Designing an antibody Fv against a stress-response A/B barrel protein

The binder covers two helical stretches and a proline-rich loop on a stress-response A/B barrel domain-containing protein from Rhizoctonia solani. This surface mixes charged side chains, hydrophobic patches and exposed backbone.

Target sequence: MIIHFVLFKLKSQPGATQEQLDEFKKSARREIADALGKVPGPFVPMQFGAPLLTERTKDYDFALFARFKDRTALDAYAVSDEHTSVVNNVIRPRTELEETIDYDLEIPDDTW

Starting Fv: VH: EVQLVESGGGLVKPGGSLKLSCAASGFTFSDYFMSWVRQTPEKRLEWVAMIFSSSGTTYYPDSVKGRFTISRDNAKNTLYLQMSSLRSEDTAMYYCARDTYPGGLDYWGQGTLVTVSA VL: DIQMTQSPASQSASLGESVTITCLASQTINLFLAWYQQKPGKSPQLLIYAANNLADGVPSRFSGSGSGTKFSFKISSLQAEDFVSYYCQQNYGFFLTFGGGTKLEIK

Computed backbone of the complex, before any changes:
Amino acid sequence: MIIHFVLFKLKSQPGATQEQLDEFKKSARREIADALGKVPGPFVPMQFGAPLLTERTKDYDFALFARFKDRTALDAYAVSDEHTSVVNNVIRPRTELEETIDYDLEIPDDTW
Amino acid sequence: EVQLVESGGGLVKPGGSLKLSCAASGFTFSDYFMSWVRQTPEKRLEWVAMIFSSSGTTYYPDSVKGRFTISRDNAKNTLYLQMSSLRSEDTAMYYCARDTYPGGLDYWGQGTLVTVSA
Amino acid sequence: DIQMTQSPASQSASLGESVTITCLASQTINLFLAWYQQKPGKSPQLLIYAANNLADGVPSRFSGSGSGTKFSFKISSLQAEDFVSYYCQQNYGFFLTFGGGTKLEIK
């Protein structure tokens, strides 16, 4: 089984109040989750979250965790038209995309 | 309480146009993807459009692509479906639905009837 | 297009019995299947998402199972209000498709 683990930095909004920035980030997390979650590939729904504690996050403020059956499924997902569309239309406008950490690892299969 | 109310249905001739509206209340409309789903007289359910919450990204099945346009006005909490080049097979009850991940279409309106007949 | 084949198209049963409805997908959809109930004159209502998760407020007599291409929906101990129509729907990607529906009728 492949774990696809990604950390995002959500964009700052110049001139925004803290309330406006918090609302932007909530909306950004939700749209990224809903869009990426719908991309075919994972064998169970992806999981997304904001950090519980921020002191050690190095300004990363959104994460996803996804399970793929094997490397072939992950690779097909990563190059798919659906994935590319979500990256360009949803993720890039809302994240510091060049700061994104993508960490994929192989583990023994989970029981579901 | 989540409410979705469709309007704008009616009788229209083949080749005609119609614009449907869906008024949303009881939730933060701009947080949710929305879809239009139609039910034919034979009771078959067909998805006809999806729109993302704020990016404006849209998807359509081939049966309506190029003829139907989904849009939204998040300031007015309203979803739209512009239909053109209507055909008799477009006759259906049209529902707006809140589209969620991973939960599917969790709330539906009551529907608005579109009849396409010569 | 991912085609959903739902069976049976109609089913008769008695109060207190159990029934099973099936959906077959034309290609793998992993766990991305939902089940809806539709009462006469009403819009569909979500019962189950991601193959086996009950939507909020749905009684535990409803259950779903399956993965890949074959999915089952079960109602245990049928109540009078359960004799209505049911639809499966795949949401694997951005193009949604529904099964043909099953009308459940009381004997």

All structures here are computed, and effects on binding are estimated from those models rather than measured. Binder residues are marked VH or VL and numbered sequentially along each chain; unmarked residues belong to the target. Each trial modifies the template, meaning the best design so far.

1. Q: This trial puts arginine in place of VH Thr57, which grazes Asn89; histidine in place of VH Tyr101, which contacts Asp34, Gly37, Pro45 and Phe48 and hydrogen-bonds to the Met46 backbone; and arginine in place of VL Leu31, which rests on Val44. Does predicted binding improve on the template? A: No, it declines sharply, and the template stays. The model cannot place the variant reliably. Putting charge against hydrophobic Val44 or losing the tyrosine's fit may contribute, but the effects cannot be separated.

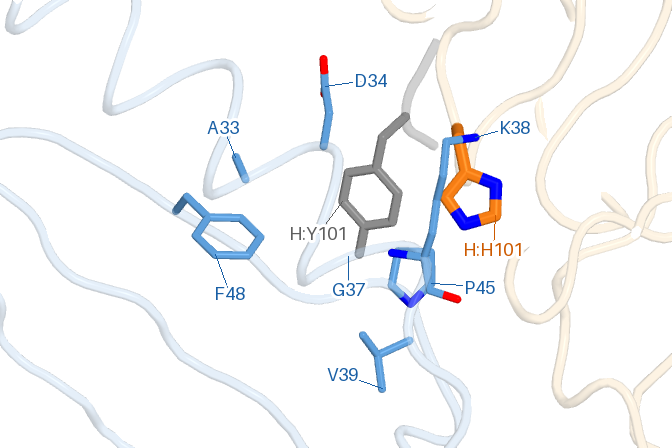
Histidine (orange) in place of VH Tyr101 (gray), laid onto the template's pose, with target residues in blue, including Asp34, Gly37, Pro45 and Phe48. In every panel, a dashed line is a polar contact in that particular model; only those that persist from model to model count as bonds in the text.

2. Q: VL Phe32 in CDR-L1 lies against Pro45. Does leucine in its place disrupt the modelled association? A: Yes, association is predicted to weaken. Leucine only brushes Pro45, and VH Pro102 loses its contact there, although VL Leu31 gains one. A flat aromatic face probably suits this loop better than a branched side chain.

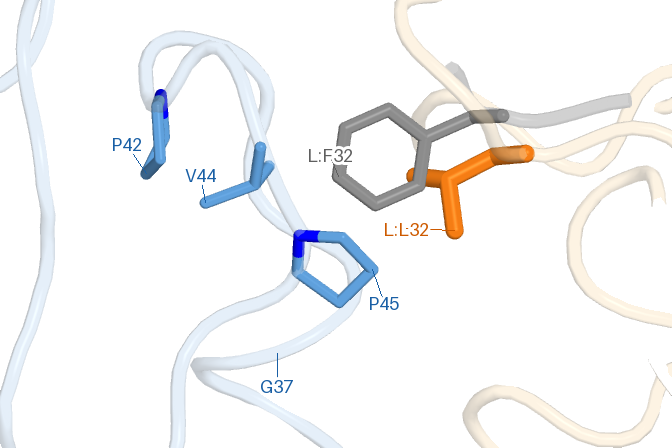
Leucine in place of VL Phe32, with target Gly37, Pro42, Val44 and Pro45.

3. Q: VL Asn30 hydrogen-bonds to the Pro42 backbone and touches Phe43. Is glycine in its place a predicted upgrade? A: No, a downgrade. The hydrogen bond disappears and Phe43 is scarcely reached. A new contact between VL Phe32 and Val44 apparently does not make up for the missing amide.

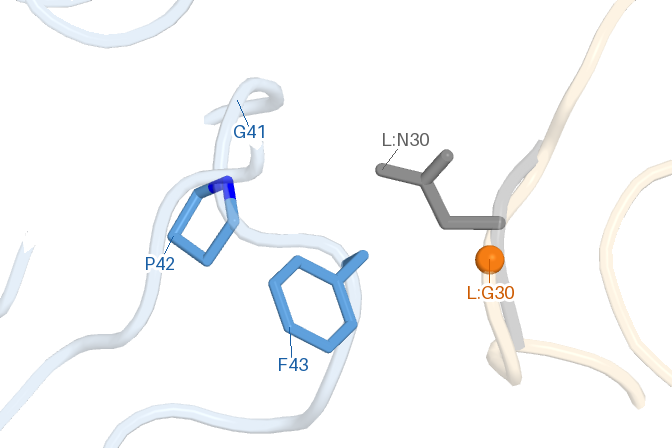
Glycine in place of VL Asn30, with target Gly41, Pro42 and Phe43.

4. Q: Consider tyrosine in place of VH Ser54, which hydrogen-bonds to Glu31 and Arg94; isoleucine in place of VH Thr57, which grazes Asn89; and phenylalanine in place of VL Leu31, which touches Val44. Is binding expected to strengthen, weaken or hold? A: It strengthens, by this estimate, and all three replacements enter the template. VH Tyr54 lies against Ser27 and Glu31, keeping the backbone hydrogen bond to Glu31. VH Ile57 settles against Asn89, and VL Phe31 spans Phe43, Val44 and Pro45. Nearby, VL Phe32 trades Pro45 for Lys38, and VL Asn30 leaves Phe43. VH Asp31 also ceases to sit near the like-charged Glu23. Broader packing probably helps, though this trial alone credits no single replacement.

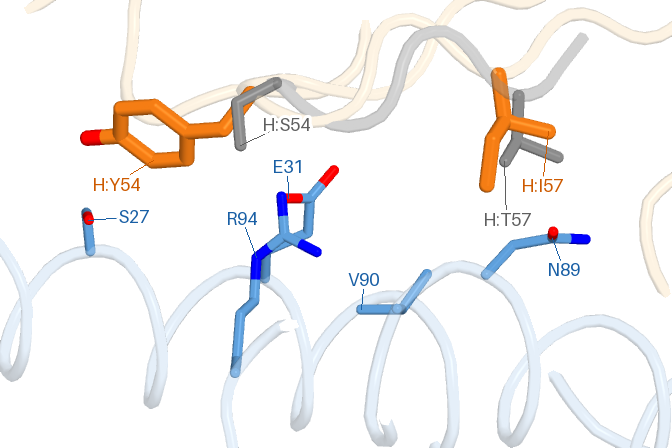
Tyrosine in place of VH Ser54 and isoleucine in place of VH Thr57, with target Ser27, Glu31, Asn89 and Arg94.

5. Q: This trial puts tryptophan in place of VH Phe52, which covers Ala35 and Val90; phenylalanine in place of VH Ser55, which hydrogen-bonds to Glu31; and histidine in place of VL Phe94, which sits among Lys38, Val39, Glu82 and Val86. Is computed binding better than the template's? A: No, it is far worse, and no dependable complex emerges. The larger VH rings may crowd the helices, while histidine brings polarity to a largely hydrophobic contact.

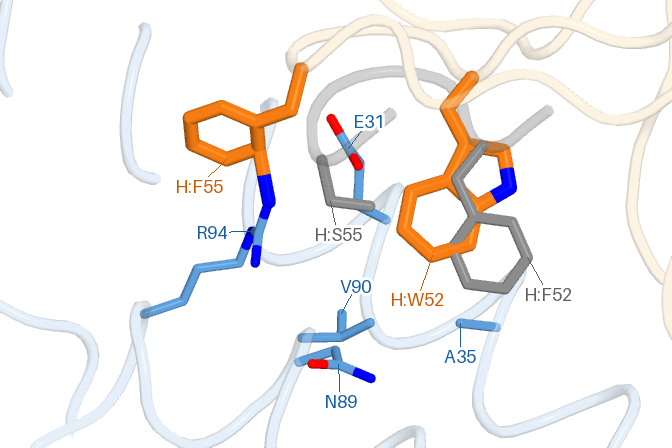
Phenylalanine in place of VH Ser55 and tryptophan in place of VH Phe52, with target Glu31, Ala35, Asn89 and Val90.

6. Q: VL Phe94 in CDR-L3 bridges Lys38 and Val39 on one side and Glu82 and Val86 on the other. Does leucine in its place disrupt the predicted association? A: Yes, severely, and the binding position becomes uncertain. Leucine is hydrophobic too, so the site probably needs the ring's reach and shape.

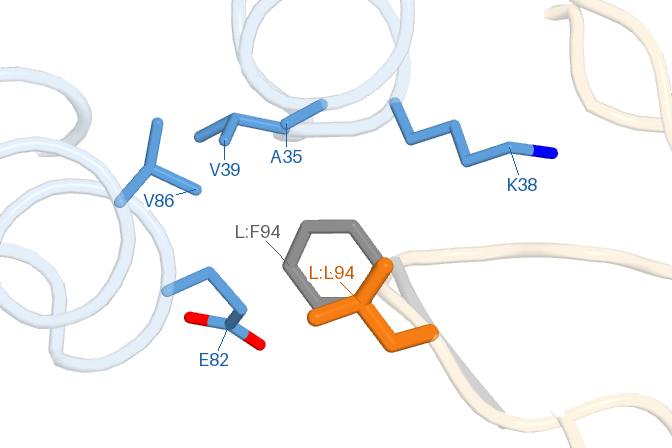
Leucine in place of VL Phe94, with target Ala35, Lys38, Val39, Glu82 and Val86.

7. Q: Take valine in place of VH Ser53, which skims Glu31; phenylalanine in place of VH Tyr59, which hydrogen-bonds to Ser85; and threonine in place of VH Tyr101, which meets Asp34, Gly37, Lys38, Pro45 and the Met46 backbone. Is this an upgrade? A: No, a large predicted downgrade, with no trustworthy arrangement to inspect. Both tyrosine hydroxyls and a well-packed ring are removed together, and any of the replacements could matter.

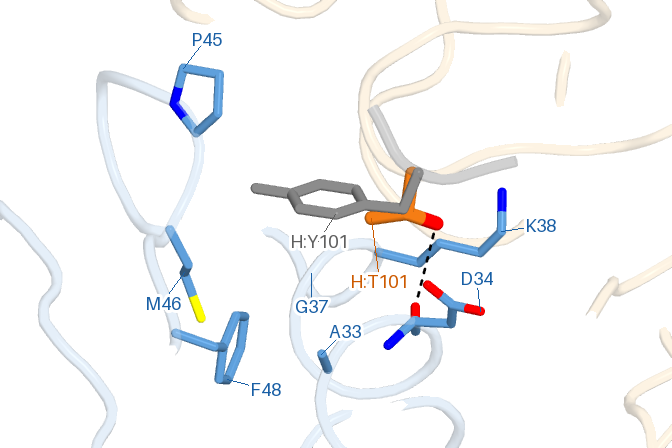
Threonine in place of VH Tyr101, with target Asp34, Gly37, Lys38, Pro45 and Met46.

8. Q: VH Ile57 in CDR-H2 rests against Asn89. Should serine in its place strengthen, weaken or preserve modelled binding? A: It weakens it greatly, by this estimate. Serine hardly reaches Asn89, VH Tyr54 trades its packing against Ser27 and Glu31 for Arg94, and VL Phe94 loses Val39. Isoleucine's bulk may help position the whole loop.

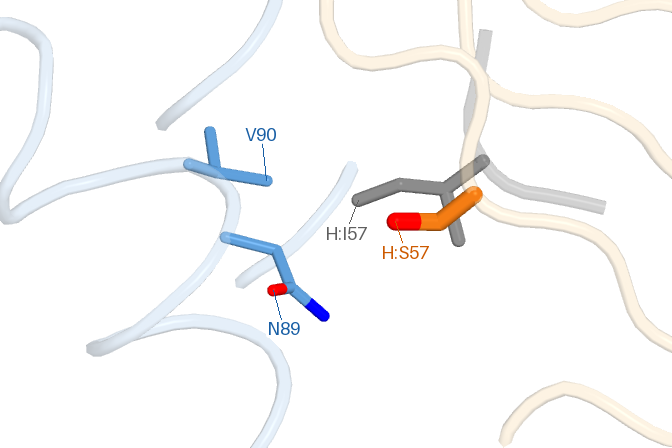
Serine in place of VH Ile57, with target Asn89 and Val90.

9. Q: VL Tyr92 in CDR-L3 contacts Pro40. Does methionine in its place improve predicted binding over the template? A: Yes, it improves, and this variant becomes the template. Methionine keeps the Pro40 contact, while VL Phe94 loses Val39. A flexible nonpolar chain may fit the proline more comfortably, but the contacts do not explain the gain.

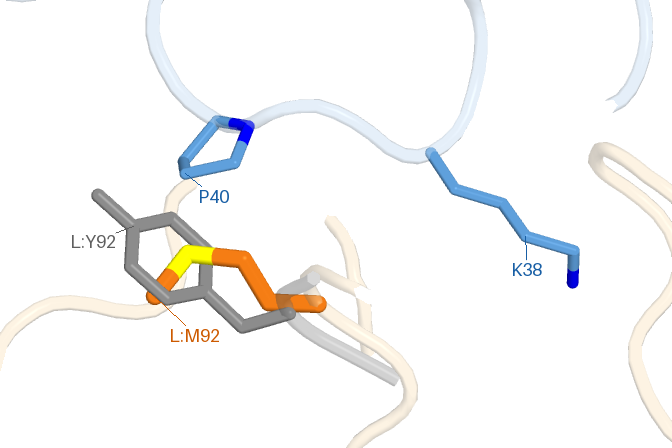
Methionine in place of VL Tyr92, with target Lys38 and Pro40.

10. Q: VH Tyr59 hydrogen-bonds to Ser85. Does arginine in its place disrupt the computed association? A: Yes, association is predicted to suffer. Arginine also bonds to Ser85, so the contacts leave the decline unexplained. Its charge or flexibility may carry a cost.

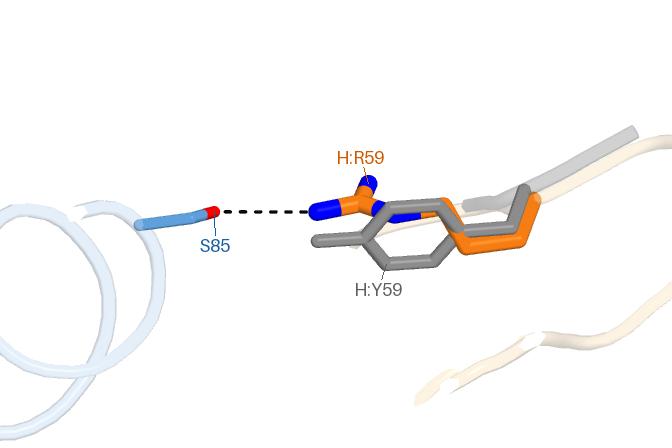
Arginine in place of VH Tyr59, with target Ser85.

11. Q: VH Phe33 in CDR-H1 lies along Glu31, Asp34, Ala35 and Lys38. Is valine in its place an upgrade? A: No, the prediction is a steep downgrade, with no reliable placement. Valine is probably too short to cover successive turns of this helix.

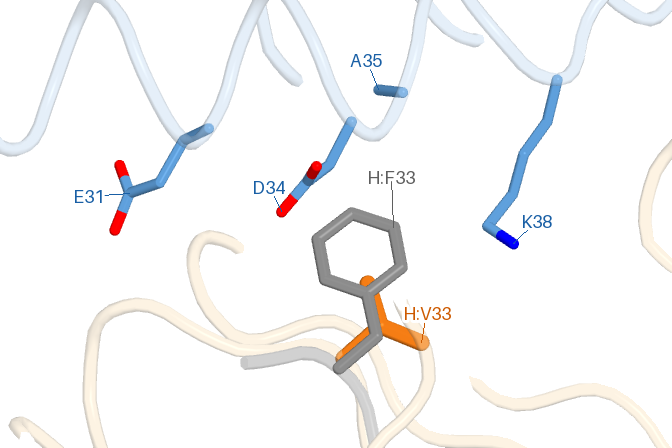
Valine in place of VH Phe33, with target Glu31, Asp34, Ala35 and Lys38.

12. Q: VH Ser55 hydrogen-bonds to Glu31 through both backbone and side chain. Is proline in its place expected to strengthen, weaken or preserve binding? A: It weakens it markedly, by this estimate. Proline touches Asn89 but has neither a backbone NH nor a hydroxyl to offer Glu31. VH Ser53 and VH Phe33 also lose their hold on Glu31, VH Phe52 leaves Ala35, and VH Asp31 gains Ser27 while nearing Glu31's like charge. The likely cause is a broken network of donors around that glutamate.

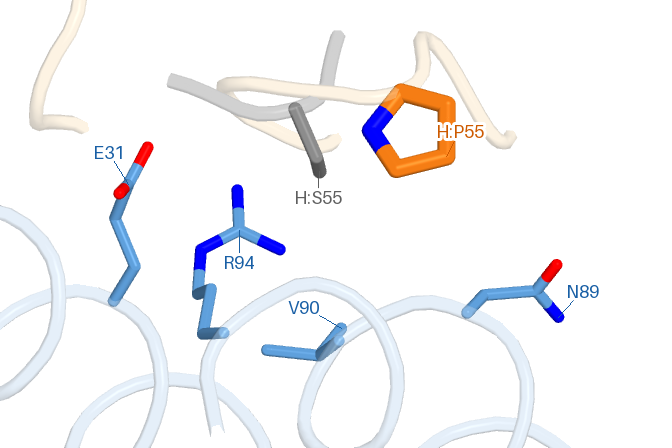
Proline in place of VH Ser55, with target Glu31, Asn89, Val90 and Arg94.

13. Q: This trial puts asparagine in place of VH Ser55, which bonds to Glu31; serine in place of VH Thr100, which brushes Lys38; and aspartate in place of VL Asn30, which bonds to the Pro42 backbone. Does modelled binding improve on the template? A: No, it falls steeply, and the complex is uncertain. Asparagine can donate hydrogen bonds but may be too large here, while aspartate cannot donate to a backbone carbonyl. Neither explanation is tested alone.

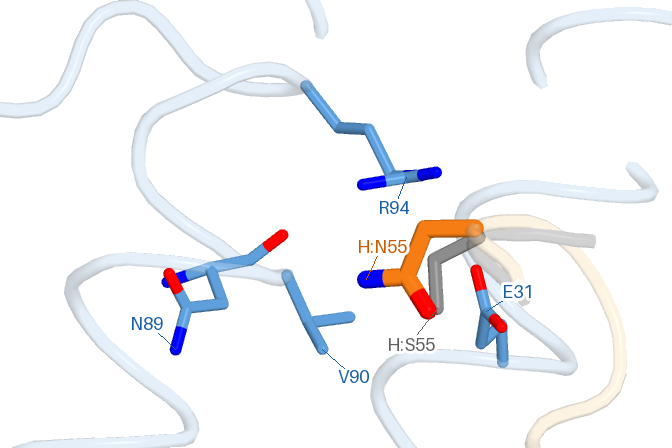
Asparagine in place of VH Ser55, laid onto the template's pose, with target Glu31, Asn89, Val90 and Arg94.

14. Q: Consider glutamine in place of VH Tyr32, which grazes Arg30; alanine in place of VH Tyr101, which meets Asp34, Gly37, Pro45 and the Met46 backbone; and serine in place of VL Gly93, which bonds backbone to backbone with Lys38. Is predicted association disrupted? A: Yes, it weakens. VH Gln32 hydrogen-bonds to Arg30, and VL Ser93 keeps Lys38 while adding a bond to Glu82. VH Met50 and VL Phe32 gain packing too. However, VH Ala101 retains only Asp34 and Gly37, and the bonds from VH Ser53 to Glu31 and VL Asn30 to Pro42 vanish. These losses seem to outweigh the gains.

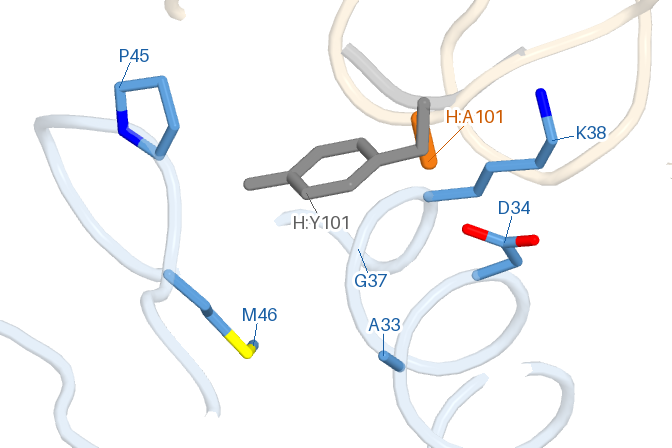
Alanine in place of VH Tyr101, with target Asp34, Gly37, Pro45 and Met46.

15. Q: Take arginine in place of VH Tyr59, which bonds to Ser85; phenylalanine in place of VH Tyr101, which touches Asp34, Gly37 and Pro45 and bonds to the Met46 backbone; and leucine in place of VL Phe32, now against Lys38. Is this an upgrade? A: No, a major downgrade in the model. VH Arg59 keeps Ser85, and VH Phe101 contacts Gly37, Lys38 and Pro45 but lacks the hydroxyl for Met46. VL Leu32 finds no lasting partner, and VH Phe52 loses Ala35. The arginine and leucine each hurt alone earlier, so the missing hydroxyl cannot take all the blame.

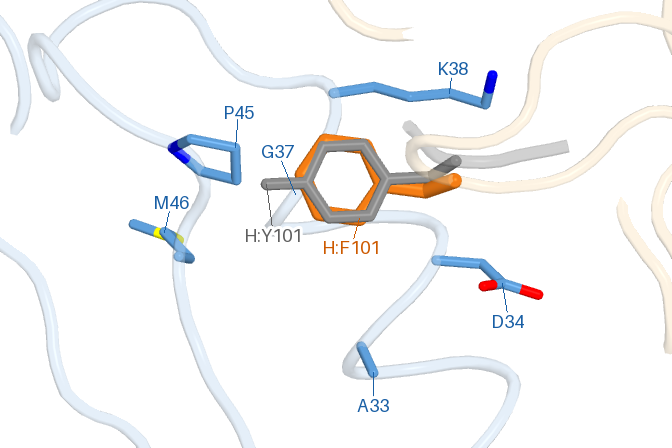
Phenylalanine in place of VH Tyr101, with target Gly37, Lys38, Pro45 and Met46.

16. Q: This trial puts lysine in place of VH Asp31, which skims Arg30 and Asp34; tryptophan in place of VL Gly93, which bonds to the Lys38 backbone; and glutamate in place of VL Phe94, which contacts Ala35, Lys38, Glu82 and Val86. Is binding expected to strengthen, weaken or hold? A: It weakens drastically, by this estimate, and no convincing complex forms. Plausible causes include lysine near Arg30, glutamate near Glu82, the lost ring and crowding by tryptophan.

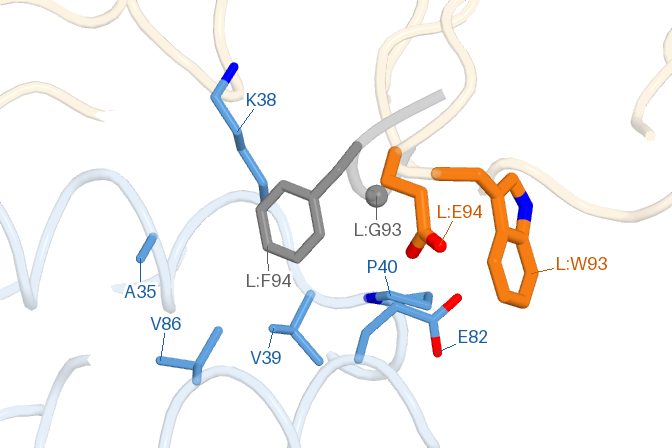
Glutamate in place of VL Phe94 and tryptophan in place of VL Gly93, laid onto the template's pose, with target Lys38, Pro40, Glu82 and Val86.

17. Q: VL Phe31 covers Phe43, Val44 and Pro45. Does leucine in its place, as in the starting Fv, improve predicted binding over the template? A: No, it declines sharply. Leucine reaches only Val44. VL Asn30 returns to Phe43, VL Phe32 moves from Lys38 to Pro45, and VH Tyr101 gains a bond to the Gly37 backbone, apparently without compensating. This lone reversal suggests that the ring contributes to the gain in trial 4.

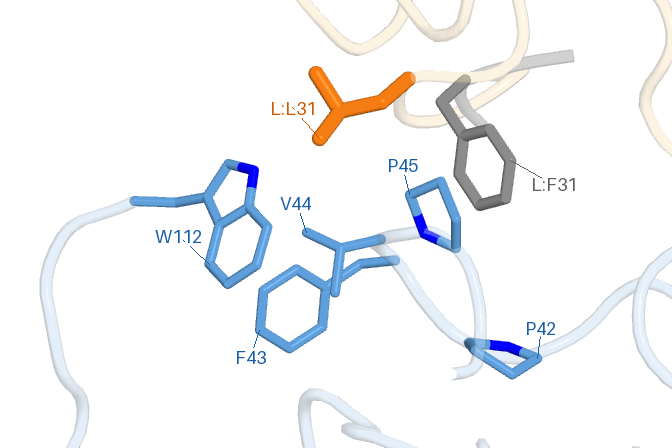
Leucine in place of VL Phe31, with target Pro42, Phe43, Val44 and Pro45.

The best design is the template from trial 9, carrying VH Tyr54, VH Ile57, VL Phe31 and VL Met92. It is predicted to be far better than the start, and its interface is modelled with confidence.

Final Fv: VH: EVQLVESGGGLVKPGGSLKLSCAASGFTFSDYFMSWVRQTPEKRLEWVAMIFSYSGITYYPDSVKGRFTISRDNAKNTLYLQMSSLRSEDTAMYYCARDTYPGGLDYWGQGTLVTVSA VL: DIQMTQSPASQSASLGESVTITCLASQTINFFLAWYQQKPGKSPQLLIYAANNLADGVPSRFSGSGSGTKFSFKISSLQAEDFVSYYCQQNMGFFLTFGGGTKLEIK

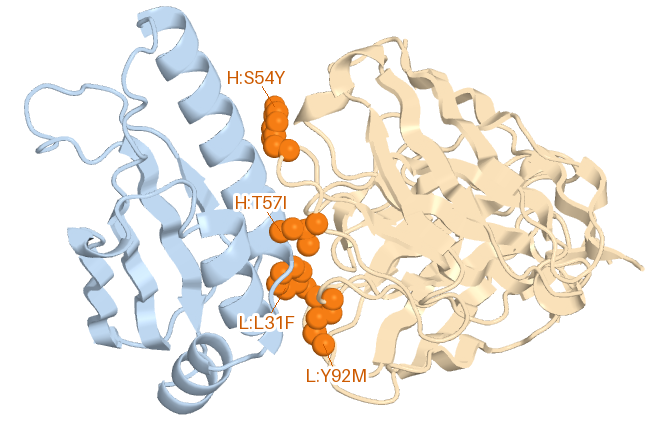
The final complex, with the target pale blue, the binder pale orange and side chains that differ from the start as orange spheres.

Against this target, the predictions favor aromatic coverage: VH Phe33 along the helix from Glu31 to Lys38, VL Phe94 between the helices, and VL Phe31 over Phe43 to Pro45, with VL Phe32 alongside. They prefer isoleucine to serine at VH 57, facing Asn89, and methionine to tyrosine at VL 92, facing Pro40. VH Phe52, VH Tyr54 and VH Tyr101 also pack against the target, but are changed only in combinations.

The favored polar contacts are a small donor at VH 55 for Glu31, asparagine at VL 30 for the Pro42 backbone, and tyrosine at VH 59 for Ser85. The best model also holds Lys38 through the VL Gly93 backbone and an untested salt bridge from VH Asp99. The predictions argue against shrinking the contacting phenylalanines to leucine or valine, putting proline at VH 55 and, less conclusively, introducing new charges at the interface.